# Fitting a nanobody to a Dietzia ATP/GTP-binding protein

How does a binder grip a surface built mostly of strands, where leucine, valine and proline lie among threonines and other polar residues? It has to cover the oily patches without crowding them or cutting polar groups off from water. Here a nanobody faces that problem on an ATP/GTP-binding protein from Dietzia. All structures, and all verdicts on whether a substitution helps, harms or preserves binding, come from computation rather than measurement.

Target sequence, possibly a single domain: MARGIASDAAATIGIEAIDIGIVPEDIEGRVGLVGMPVWMWVENPSPETIGPMQRVVTSGPVVVTLNATMLAVGWDMGDGGHQLCAGALAPYTPYTDVAGDSPSPTCGYRYSRSSLRQPGEKFEVTATSTWQVTWTATTPAGATGGVIPMARSSSTNIKVGENQVLVLPGRPGA

Starting nanobody: QVQLQESGGGLVQPGGSLRLSCAASGTTLAITIFGWYRQAPGKERELVASIFNEATIHYAESVEGRFTISRDNVKNTLYLQMNSLKPEDTAMYYCRDEASDSWGQGTQVTVSS

This is the structural model for those sequences.
Amino acid sequence: MARGIASDAAATIGIEAIDIGIVPEDIEGRVGLVGMPVWMWVENPSPETIGPMQRVVTSGPVVVTLNATMLAVGWDMGDGGHQLCAGALAPYTPYTDVAGDSPSPTCGYRYSRSSLRQPGEKFEVTATSTWQVTWTATTPAGATGGVIPMARSSSTNIKVGENQVLVLPGRPGA
Amino acid sequence: QVQLQESGGGLVQPGGSLRLSCAASGTTLAITIFGWYRQAPGKERELVASIFNEATIHYAESVEGRFTISRDNVKNTLYLQMNSLKPEDTAMYYCRDEASDSWGQGTQVTVSS
């Protein structure tokens, strides 16, 4: 049963969710603003997070070869919006301070509302990498093969404040 | 939380057609890979078709040319058009969100004369 061997091997091939790169980061003192560009990328890319990977499994006379390829990263931005950043094996563009407030050339987003009404006052951003595992098998009866779709998800948070509007409260007597 | 609801199964004669639907919530078809799987009595659950986008579609060899997977990203609904049905296609059909490893409850397709 070459298909069963391929499925078991694919489940343990070592595909990992991406390490999320995002600005603004979910760290103290970092707050994005509505309408400002958000940058998303794969931090510290590796074969396990962006591929490619290969595995060969032998079970008696059956030899199965798997090739795992990452197709794209889908981003659920936590506000009902989403972004698909495509490009097989591409680590997207990391933000650097030189970019300033420029939009990402490869993978970005803009929020149209603040995260203040969300749990913890943050949007939860989920990155899902989509993989395709193709496999071939050599058996005594001949060659066979197939495809196994796979995906991995990781999450972070982003705090998005409102655009600055200077509104001084009418405090009596203060 | 991902929720998947299949519909459209039923009894059909050989050579007939059915269209399965999978309504999804808590997940976004436009950025996620989905699959249709089937399980006949006494058999392993097997992938029938998967779609990431219109350029990335896979079919099992046993259904290629007869089945068409598609999606409606506005309704967040996955479809399987099944034509030229054979008794071998009799199974419980499930949709699966590959990212969350979530399954629907299934819809029965029975092909018999």

Numbering runs sequentially along each chain, without an antibody scheme. Each variant is built on and compared with the working design, the best one so far.

## The edges of CDR2

What does E to L at position 54 do?

Result: The substitution is predicted to be tolerated, with no clear gain, and is not kept. Binder E54 has no steady partner, whereas leucine rests on target A72 and L84. Neighboring contacts shift, and binder I31 loses target L84, so gains and losses may cancel.

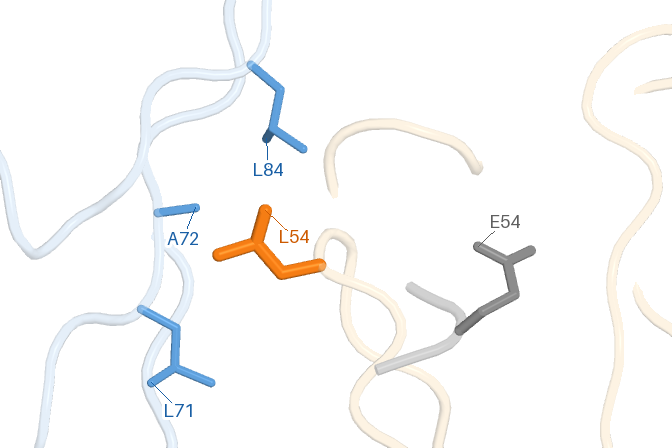
E to L at position 54 near target L71, A72 and L84, with the old side chain gray, the new one orange and target residues blue. Only one of the repeated predictions is pictured each time, with dashes for its possible hydrogen bonds; the text counts only contacts that most of the models share.

How does T to I at position 56 fare?

Result: This too is predicted to be tolerated, and the working design stands. Threonine only grazes target L71 and Q132. Isoleucine fits against L71, a natural hydrophobic pairing that brings no evident benefit.

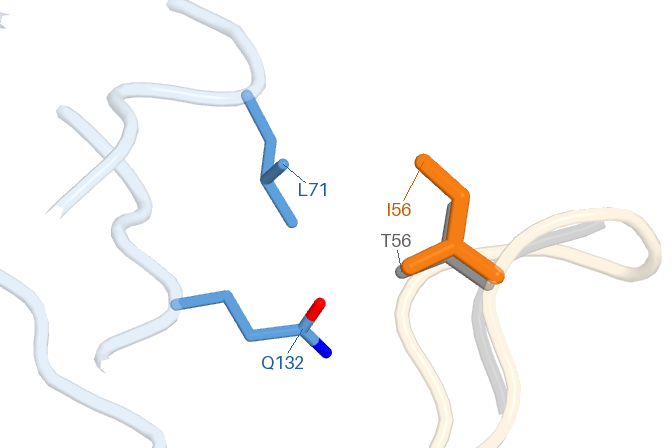
T to I at position 56, with target L71 and Q132.

## CDR1 and CDR2 across the strands

What follows from I to P at position 31 with S to D at position 50?

Result: The pair is predicted to be severely damaging and is dropped. In CDR1, I31 normally covers target G74, W75, D76, H82 and L84, while S50 in CDR2 meets target P149. The variant has no reliable placement. Proline may distort the loop, or aspartate may put a charge against a nonpolar ring.

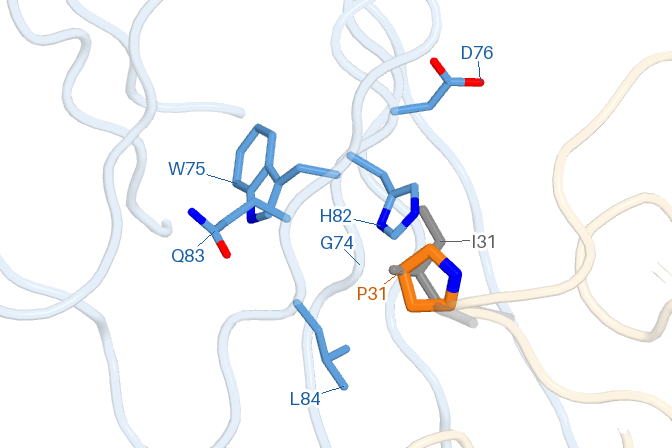
I to P at position 31, overlaid on the earlier pose with target G74, W75, D76, H82 and L84.

What about S to G at position 50 with F to V at position 52?

Result: Together they are predicted to be highly damaging, so neither stays. Binder F52 spans target L71, A72, L84 and T130, and S50 touches P149. With both shortened, no dependable complex emerges, perhaps because too little side chain remains to fill the interface.

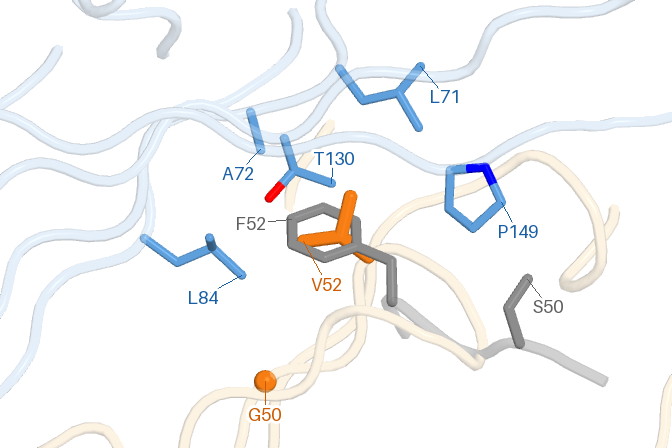
S to G at position 50 and F to V at position 52, with target L71, L84, T130 and P149.

How does F to Y at position 52 compare?

Result: Tyrosine is predicted to be damaging and is set aside. It touches the same target residues as phenylalanine, so the contacts do not explain the loss. Its hydroxyl may be awkward to accommodate on this largely nonpolar patch.

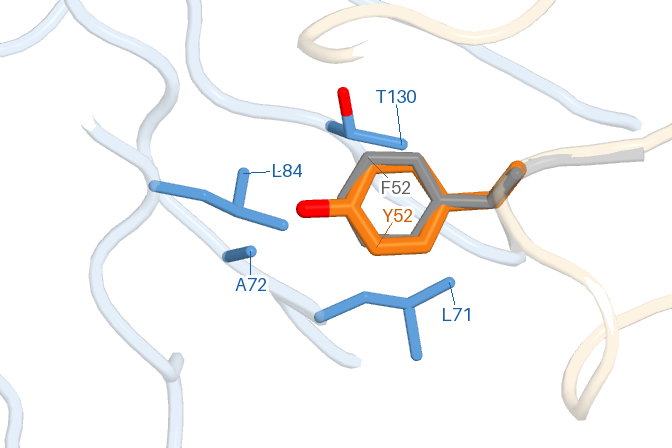
F to Y at position 52, with target L71, A72, L84 and T130.

## Around target P149

What happens with E to K at position 98, in CDR3?

Result: The charge reversal is predicted to be very damaging and is discarded. Glutamate lies against target P149, but with lysine the binder finds no convincing position. The longer, positive side chain may suit this spot poorly.

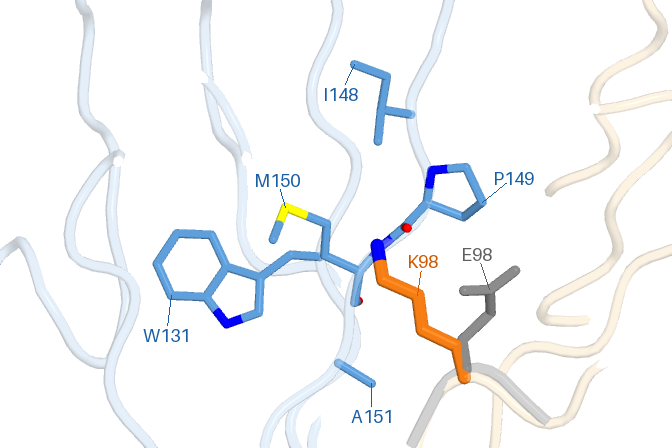
E to K at position 98, overlaid on the earlier pose with target P149, M150 and A151.

And I to L at position 33 with S to N at position 50?

Result: This combination is predicted to be severely damaging and goes no further. Binder I33 meets target T130 and P149, whereas leucine holds only P149. Asparagine merely brushes the proline that serine sat against. Binder F52 also loses target L71, and E98 loses P149, suggesting that altered shapes here unsettle their neighbors.

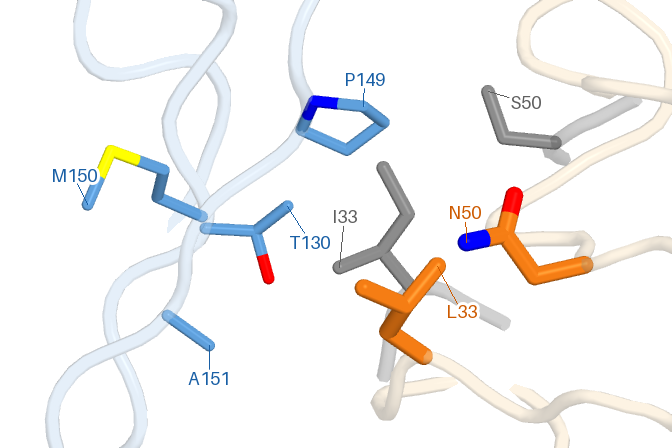
I to L at position 33 and S to N at position 50, with target T130 and P149.

What does E to L at position 98 do?

Result: Leucine is predicted to be advantageous, and this variant becomes the working design. Like glutamate it rests on target P149, and binder A99 now settles against target T128. A hydrocarbon side chain plausibly suits the proline ring, although the neighbor's new contact may also contribute.

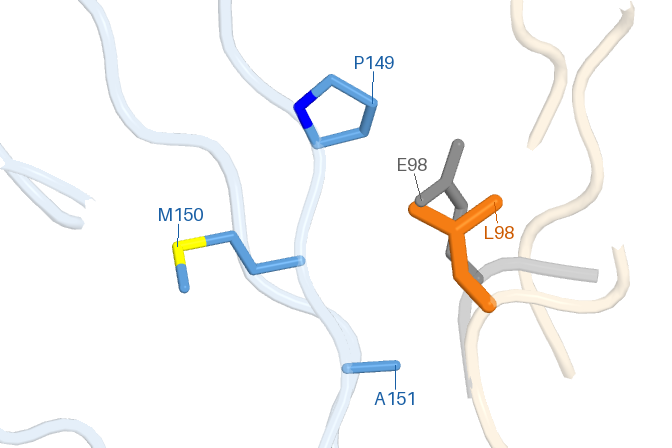
E to L at position 98, with target P149, M150 and A151.

## CDR2 and CDR3

What comes of F to G at position 52 with T to R at position 56?

Result: The two are predicted to be heavily damaging and are not adopted. Glycine keeps no steady hold on the patch that phenylalanine covered. The binder sits differently, with R56 skimming target T128 and A151 where threonine skimmed L71 and Q132. Losing the ring is a plausible cause, but arginine may share the blame.

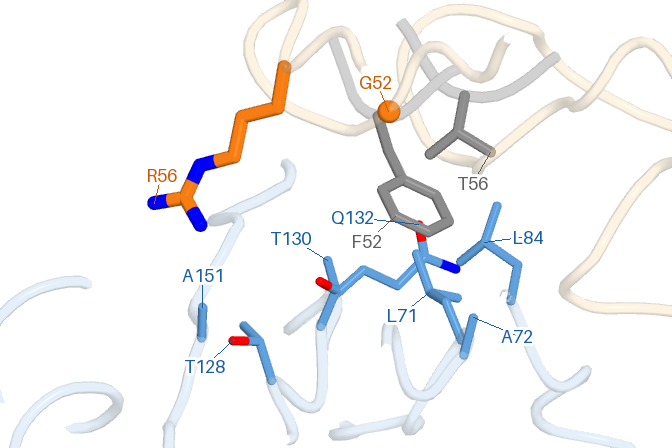
F to G at position 52 and T to R at position 56, with target L71, L84, T128, T130 and A151.

How does T to I at position 56 fare alongside L to Q at position 98?

Result: The pairing is predicted to be strongly damaging, and the working design is unchanged. I56 again meets target L71. Glutamine keeps leucine's contact with target P149, hydrogen bonds to its backbone and reaches M150 and A151, while binder S50 loses P149. Since I56 alone was tolerated earlier, suspicion falls on glutamine, whose hydrogen bond may not repay the cost of shedding water.

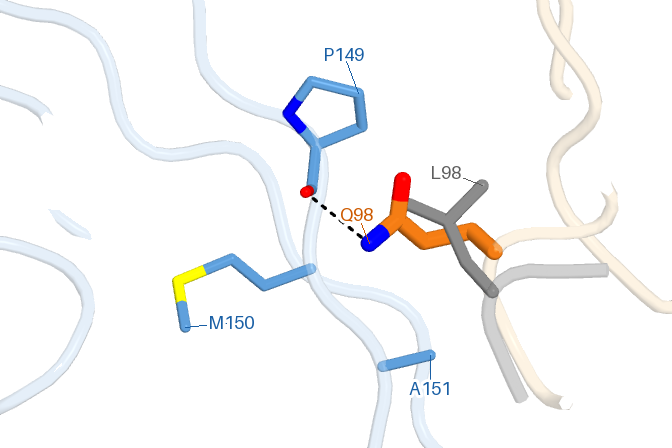
L to Q at position 98, with target P149, M150 and A151.

What about F to L at position 52 with L to E at position 98?

Result: This pair is predicted to be advantageous, and both are carried forward. Of phenylalanine's partners, L52 retains only target T130. E98 stays on target P149, while binder S50 loses P149 and A99 loosens from T128.

Restoring E98 leaves L52 as the only difference from the start, so leucine there accounts for the gain over that design. The thinner contacts do not explain it, though a smaller hydrophobic side chain may fit more comfortably.

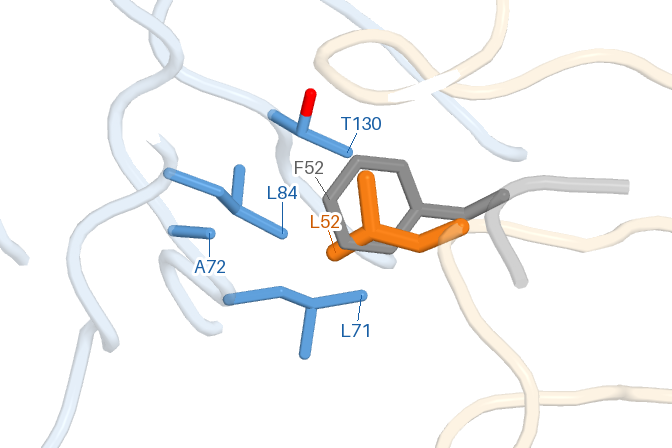
F to L at position 52, with target L71, A72, L84 and T130.

What does A to S at position 99, in CDR3, change?

Result: Serine is predicted to be tolerated, making no real difference, so alanine stays. Both only skim target T128, A151 and S153, and the added hydroxyl finds no evident partner.

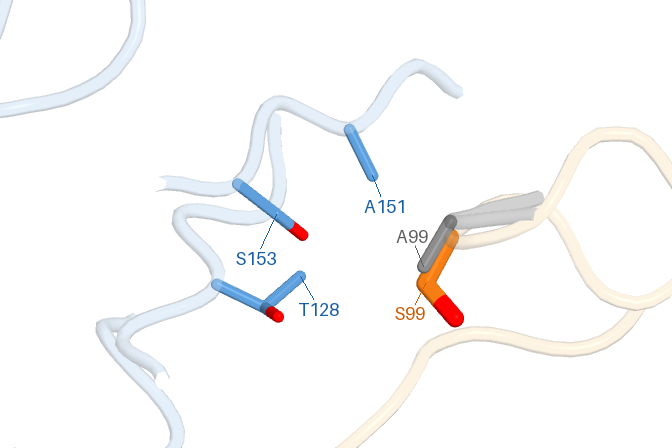
A to S at position 99, with target T128, A151 and S153.

## CDR1 beside target T128 and T130

How does I to F at position 33 fare?

Result: Phenylalanine is predicted to be damaging and is not retained. It keeps isoleucine's contacts with target T130 and P149 and adds L71, but binder I31 loses target W75. The ring may gain its reach by displacing the rest of the loop.

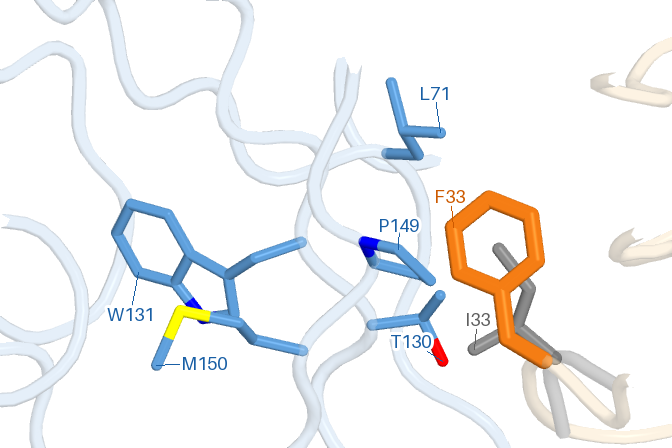
I to F at position 33, with target L71, T130 and P149.

What follows from I to L at position 33 with T to Y at position 56?

Result: The variant is predicted to be damaging, and both are left behind. L33 preserves the contacts with target T130 and P149, and tyrosine leans on L71, which threonine only grazed. These contacts explain no loss, and the two effects cannot be separated.

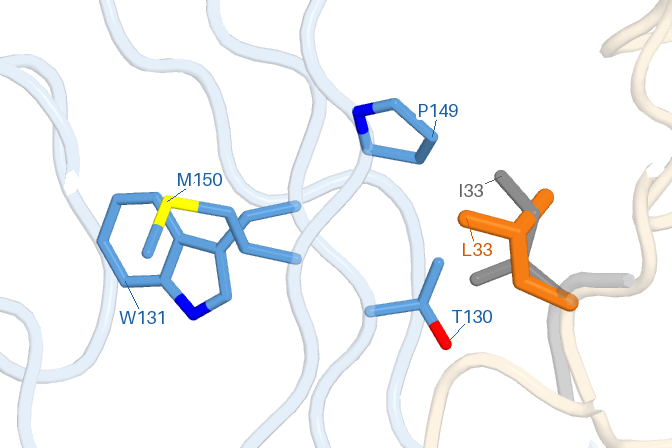
I to L at position 33, with target T130 and P149.

What does T to N at position 32 do?

Result: Asparagine is predicted to be advantageous and joins the working design. Like threonine, it makes only glancing contact with target T128, but binder L52 now reaches target L84. The benefit may be indirect, perhaps through the shape of CDR1.

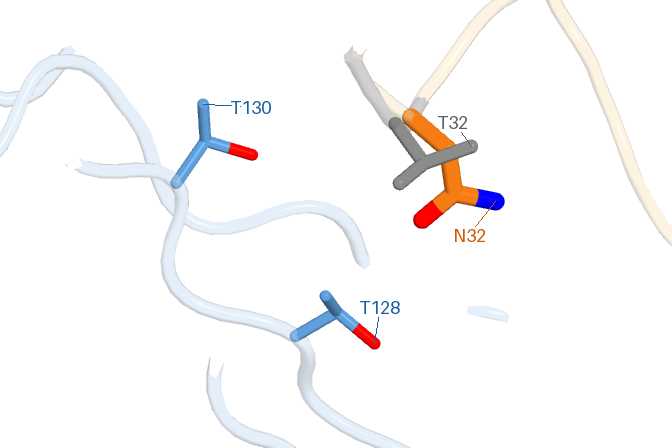
T to N at position 32, with target T128 and T130.

## What this target wants

The best design overall carries T to N at position 32 and F to L at position 52. It is predicted to be far better than the start, with a confidently modelled interface.

Final nanobody: QVQLQESGGGLVQPGGSLRLSCAASGTTLAINIFGWYRQAPGKERELVASILNEATIHYAESVEGRFTISRDNVKNTLYLQMNSLKPEDTAMYYCRDEASDSWGQGTQVTVSS

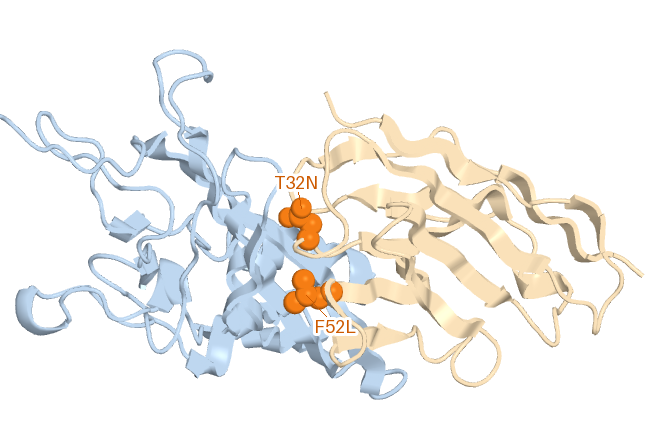
The final complex, with the target pale blue, the binder pale orange and side chains that differ from the start as orange spheres.

The predictions favor medium-sized hydrophobic side chains across the strands: binder I31 over target G74 to D76, H82 and L84, I33 on T130 and P149, and L52 on L84 and T130. Binder L47 and E98 also cover target P149. Leucine at position 98 helps alongside F52 but is untested with L52. Around this core, binder T28 meets target H82, H58 meets V147, and framework E46 forms a salt bridge with R3.

Asparagine is favored at position 32. Serine is the cautious choice at position 50, where every replacement comes in a damaging pair. The predictions argue against aromatic rings at positions 33 and 52 and against lysine, and probably glutamine, at position 98. Proline at position 31 and valine or glycine at position 52 are suspect, though seen only in pairs. Extra hydrophobic contact at positions 54 and 56 brings no predicted gain, so fit within the core appears to matter more than touching additional residues.